Side-chain choices in a minibinder for a Paenibacillus DUF3168 protein

The surface that this 90-residue minibinder covers is made mostly of strands and their neighbouring loops, with a mix of charged and nonpolar side chains. It belongs to the target, a DUF3168 domain-containing protein from Paenibacillus.

Target sequence: MHSAEIRQGVMRRLGEIFPDMAVLDAEAAADATAPYCAVRIRSGSRQRTGERRYAATWQVEVDYVPGEAGNRPHPDEVADALYDALELVDFGTMRCRGVEMSHEYPDHMLRFRVQYALTLLREREPGSKMEAMKQEERIRDEH

Starting binder sequence: SPWRQVMWVKLRFEEMPEGLEVLREDYGVIVDPDTNIVTLLGVLDVDELTDEVLDEARPALDALLARVRALFGDFEVLEIVVNPQPADRV

Every structure and change in binding described here is computed, not measured. Each candidate is made from and compared with the baseline, the best design so far, which is initially the starting binder. Substitutions are always in the binder.

Problem. On binder strand 4, Q85 hydrogen-bonds to the backbone of target R95. What does Q85I do?

Solution. Predicted affinity stays about the same, and the baseline stands. Isoleucine cannot make that side-chain bond and only grazes R95, so the bond seems to count for little in this setting.

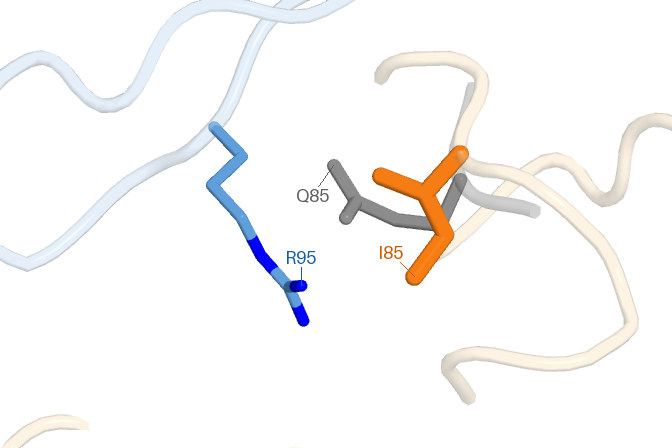
Q85I beside target R95, with the old side chain in gray, the new one in orange and the target in blue. Dashes in these pictures mark polar contacts in a single prediction; only those that persist from model to model count as bonds in the text.

Problem. Binder R58, on helix 2, lies near target R52, another positive residue. How does R58N fare?

Solution. Predicted affinity decreases sharply, and the candidate cannot be placed reliably on the target. Removing the like charge is evidently not enough. Asparagine is short and poorly suited to helices, which may be the cost.

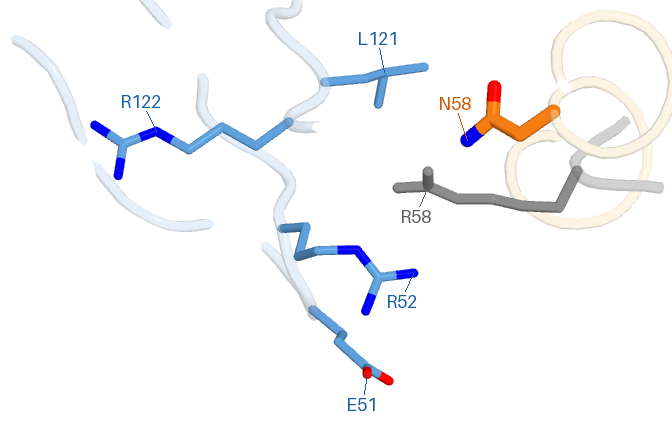
R58N, overlaid on the earlier pose, near target E51, R52, L121 and R122.

Problem. D51, on binder helix 2, forms a salt bridge with target R53. What follows from D51W?

Solution. There is a large decrease in predicted affinity, with no dependable model of the complex. A bulky neutral ring plausibly fits badly in place of a small acid.

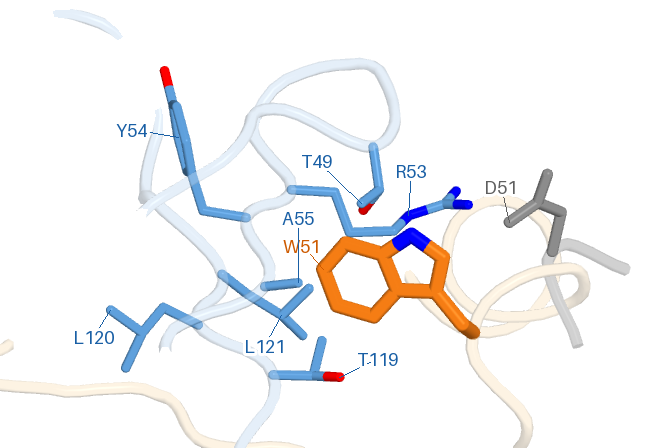
D51W, overlaid on the earlier pose, near target R53, T119 and L121.

Problem. K10 on binder strand 1 grazes target T93, while binder R58 still faces target R52. What happens with K10Q and R58E together?

Solution. Predicted affinity increases greatly, and both substitutions enter the baseline. Q10 rests against T93, while E58 lies against R52 and forms a salt bridge with target R53. Binder D62 gains a bridge to R52 and contact with target R124, and binder R69 pairs with target E123, though binder L54 leaves target L121. Turning repulsion into attraction is a likely reason, but neither substitution is tested alone.

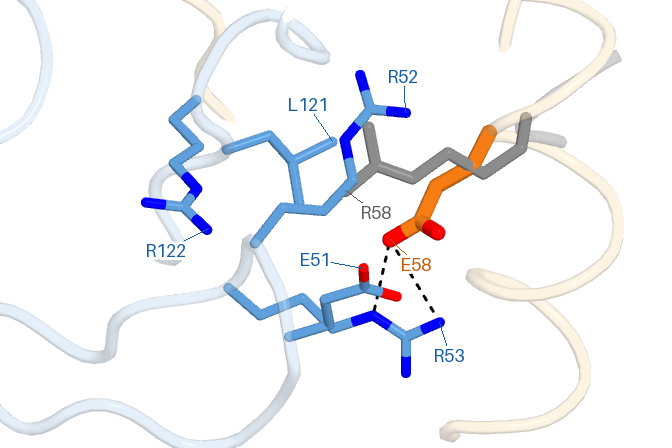
R58E among target E51, R52, R53, L121 and R122.

Problem. V81, on binder strand 4, nestles against target M94, L118 and L120. What is the effect of V81A?

Solution. Predicted affinity increases, and A81 is carried forward. Alanine keeps only the M94 contact, but binder E58 now reaches target L121 and binder E79 reaches L120. A smaller side chain may let its neighbours settle closer.

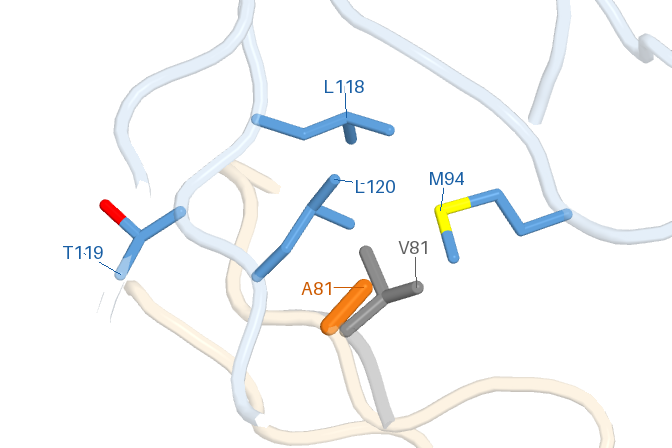
V81A facing target M94, L118, T119 and L120.

Problem. Binder V82, on strand 4, shares a backbone hydrogen bond with target T119. Does V82M matter?

Solution. This candidate's predicted affinity decreases steeply. The backbone bond survives, so the contacts do not explain the loss. Valine's strong preference for strands may contribute.

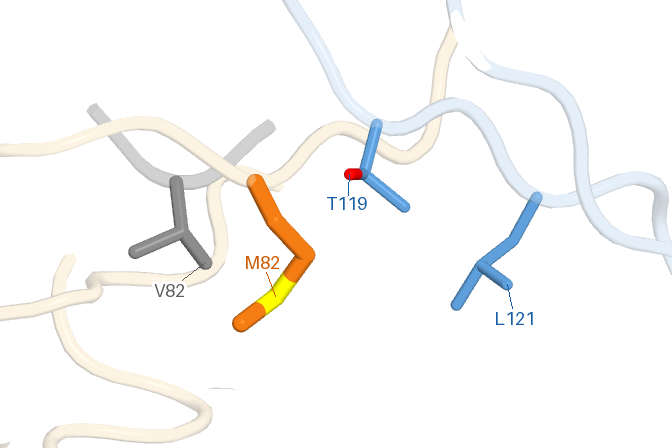
V82M beside target T119 and L121.

Problem. L54, on binder helix 2, leans on target R53. How does L54W compare?

Solution. Predicted affinity is essentially unchanged, so leucine stays. The ring touches target R53, T119 and L121, but binder D51 and D55 lose their bridges to R53, and binder L49 parts from T119. Gains and losses appear to cancel.

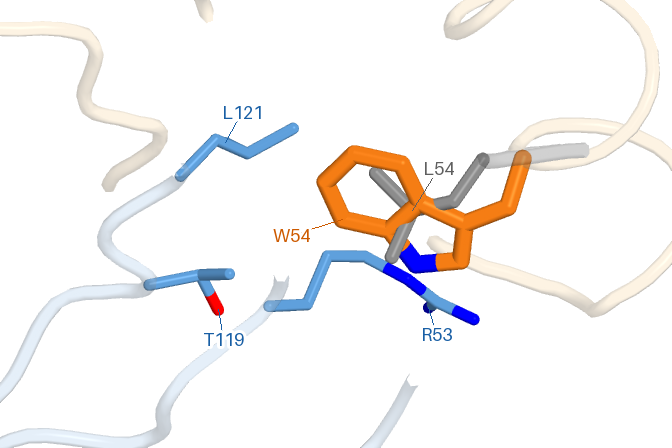
L54W with target R53, T119 and L121.

Problem. On binder strand 4, A81 touches target M94, and Q85 now hydrogen-bonds to both the backbone and side chain of target R95. What do A81L and Q85E do together?

Solution. The pair decreases predicted affinity and is dropped. L81 adds contact with target L118, and E85 trades the hydrogen bonds for a salt bridge to R95. The neighbouring contacts gained with alanine disappear, which suggests crowding at 81, although either substitution could be responsible.

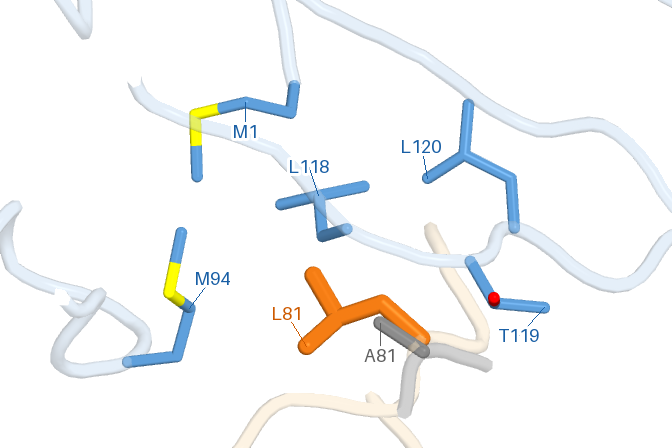
A81L near target M1, M94, L118 and L120.

Problem. Binder E58, on helix 2, touches target R52 and L121 and bridges to target R53 and R124. What comes of E58Q?

Solution. Predicted affinity decreases. Q58 hydrogen-bonds to R52 but cannot form salt bridges, and binder D55 and D62 lose theirs too. Since glutamine is about the size of glutamate, the negative charge probably matters among these arginines.

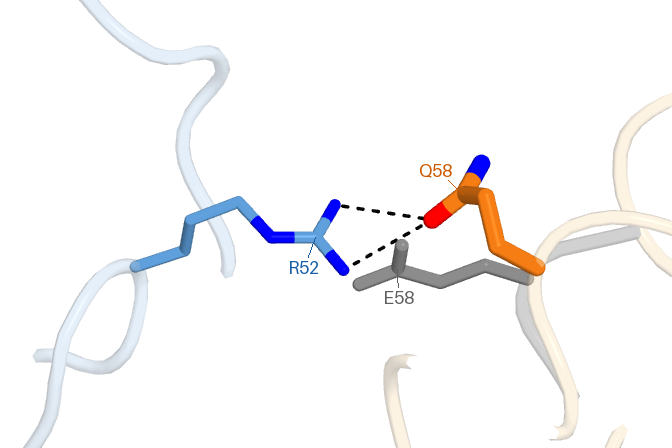
E58Q beside target R52, with the old binder overlaid on the new pose.

Problem. Binder D51 still pairs with target R53 from helix 2. How does D51L fare?

Solution. A large decrease in predicted affinity results, with leucine hardly reaching R53. As with tryptophan, a nonpolar group seems a poor replacement for this acid. The bridge may not be the whole story, since L54W loses it at no net cost.

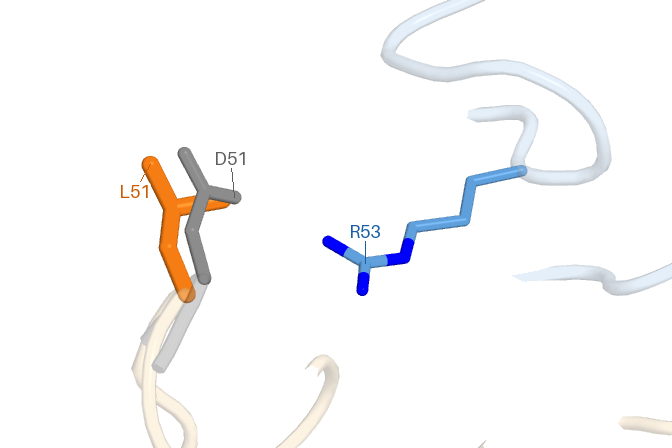
D51L beside target R53.

Problem. D62 on binder helix 2 bridges to target R52 and R124, and binder V82 pairs its backbone with target T119. What happens with D62E plus V82Y?

Solution. Predicted affinity decreases greatly, and no trustworthy bound arrangement emerges. Given the methionine result, tyrosine at 82 is a reasonable suspect, but the longer acid at 62 may also contribute.

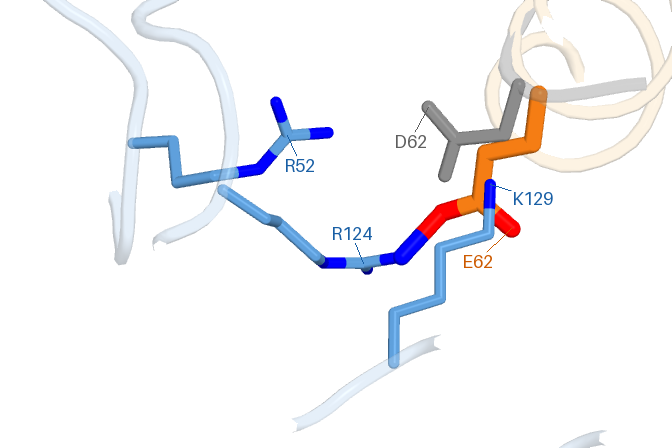
D62E near target R52, R124 and K129.

Problem. I80, on binder strand 4, meets target L121 through both a backbone hydrogen bond and side-chain packing, while binder Q85 bonds to target R95. What do I80N and Q85Y bring?

Solution. Together they decrease predicted affinity sharply. N80 keeps both kinds of contact, and Y85 lies against R95 without hydrogen bonds. A polar amide against leucine and the lost bonds at 85 are both plausible costs, and this candidate cannot separate them.

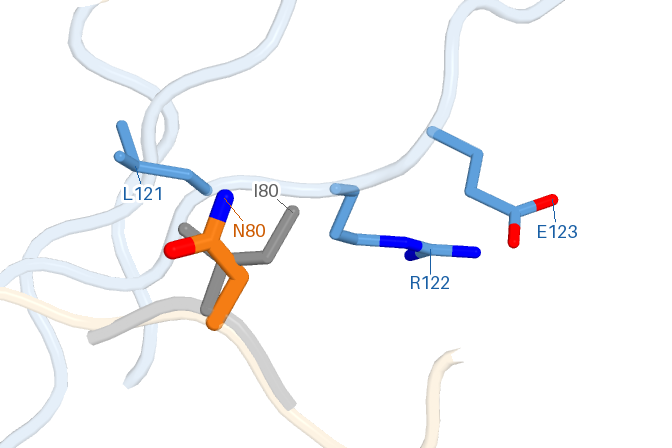
I80N with target L121, R122 and E123.

Problem. In the present baseline, binder Q85 bonds to the side chain of target R95 as well as its backbone. What does Q85I do here?

Solution. This time predicted affinity decreases. Isoleucine again makes only glancing contact with R95, but the glutamine it replaces is more fully engaged, which probably explains why the same substitution now has a price.

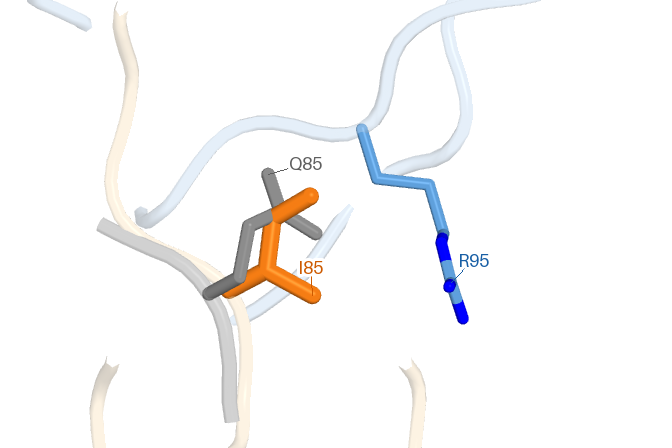
Q85I next to target R95.

Problem. Binder I80 lies against target L121, their backbones hydrogen-bonded. What is the effect of I80R?

Solution. Predicted affinity decreases by a wide margin. Arginine keeps the L121 contacts and adds a salt bridge to target E123, yet binder E58 loses its packing against target R52, and binder D62 its bridges to target R52 and R124. A long cation here may unsettle the nearby charge network.

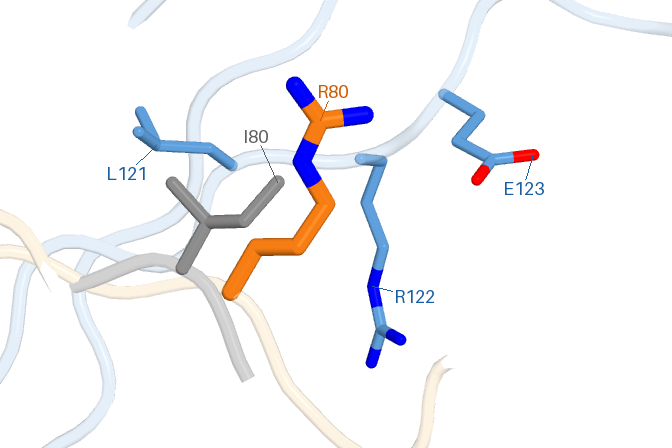
I80R with target L121, R122 and E123.

Problem. L61, on binder helix 2, only brushes target R52. How does L61K fare?

Solution. Predicted affinity increases, and K61 joins the baseline. Lysine lies against target E123 and forms a salt bridge with it, apparently outweighing its closeness to the positive R52. Binder L54 also regains target L121, binder W8 reaches target R95, and binder D62 now sits near E123.

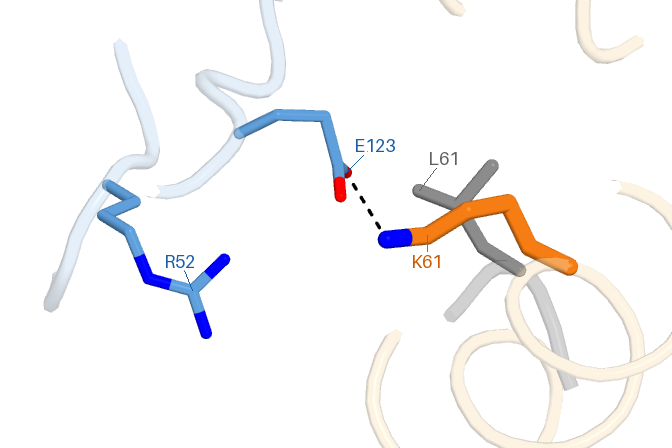
L61K with target R52 and E123.

Problem. L49, in a binder loop, rests on target T119. What follows from L49F?

Solution. Predicted affinity decreases steeply. F49 touches target R53, T119 and L121 and makes a backbone hydrogen bond to R53, but binder D55 loses its bridge to R53 and binder K61 its packing against target E123. The ring may win its own contacts by displacing helix 2.

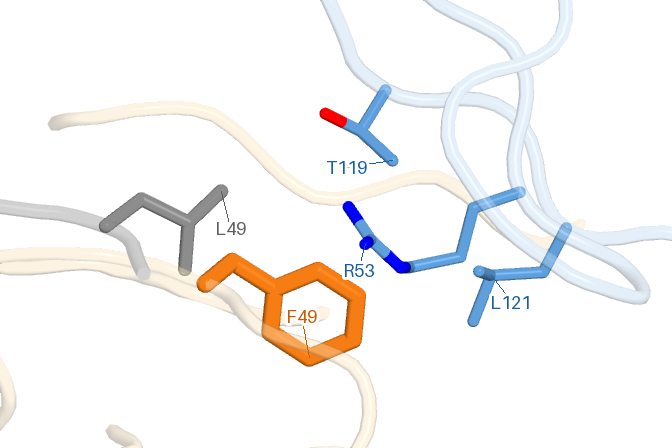
L49F near target R53, T119 and L121.

Problem. Binder D62, on helix 2, sits close to the like charge of target E123. What does D62L do?

Solution. The result is a large decrease in predicted affinity. Leucine finds no lasting partner on the target, and binder K61 loses its packing against E123. Aspartate may help position K61 or complement the generally positive patch, though its own contacts do not account for so large an effect.

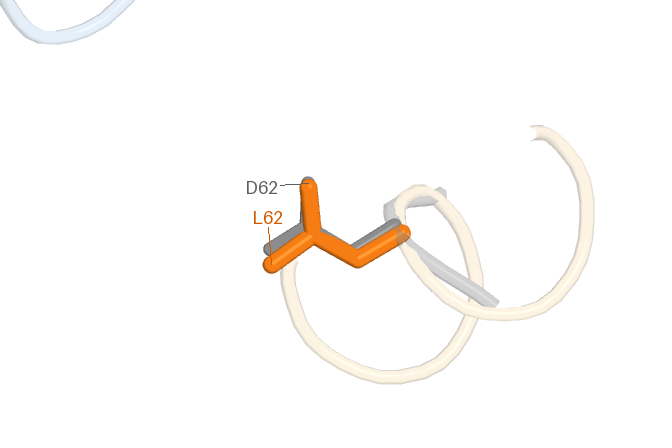
D62L, with the old binder overlaid on the new pose and no target residue near enough to draw.

Problem. W8, on binder strand 1, covers target M94 and R95, and binder V82 pairs its backbone with target T119. What happens with W8N and V82I?

Solution. Predicted affinity decreases greatly, and the baseline stands. N8 has no stable hold on the target, while I82 keeps the backbone bond and adds packing against T119. Losing the broad aromatic surface is a likely cost, but enlarging position 82 could also hurt.

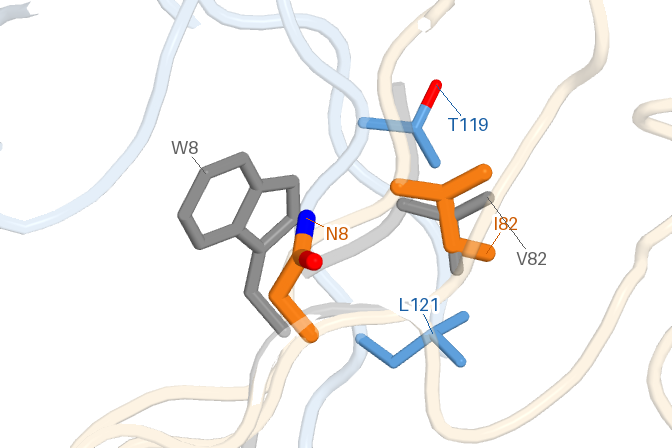
V82I and W8N, with target T119 and L121 and the old binder overlaid on the new pose.

The best design overall carries K10Q, R58E, L61K and V81A. Its predicted affinity is far higher than the starting binder's, and its interface is modelled with confidence.

Final binder sequence: SPWRQVMWVQLRFEEMPEGLEVLREDYGVIVDPDTNIVTLLGVLDVDELTDEVLDEAEPAKDALLARVRALFGDFEVLEIAVNPQPADRV

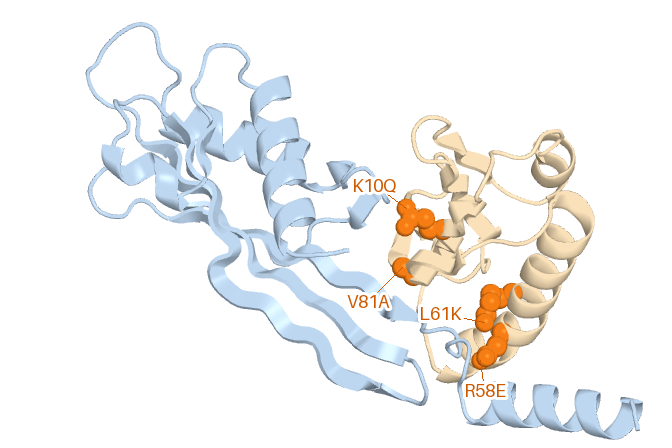
The final complex, with the target pale blue, the binder pale orange and side chains that differ from the start as orange spheres.

The predictions favor a binder whose strand 4 pairs with the target, bonding the backbones of binder I80 and V82 to target L121 and T119. They prefer isoleucine at 80, a small alanine at 81 against target M94, valine at 82, and glutamine at 85 to hydrogen-bond with target R95. Binder W8 covers target M94 and R95, although its contribution, like that of binder Q10, is never isolated.

On binder helix 2, the predictions favor acids at 51 and 58 facing target R53 and R52, alongside the untested binder D55, with lysine at 61 for target E123 and aspartate retained at 62. They disfavor nonpolar replacements at binder positions 51 and 62, an amide or arginine at 58, arginine at 80, and more bulk at 49 or 82. Extra contacts at one position are worth having only when weighed against what the rest of the interface gives up.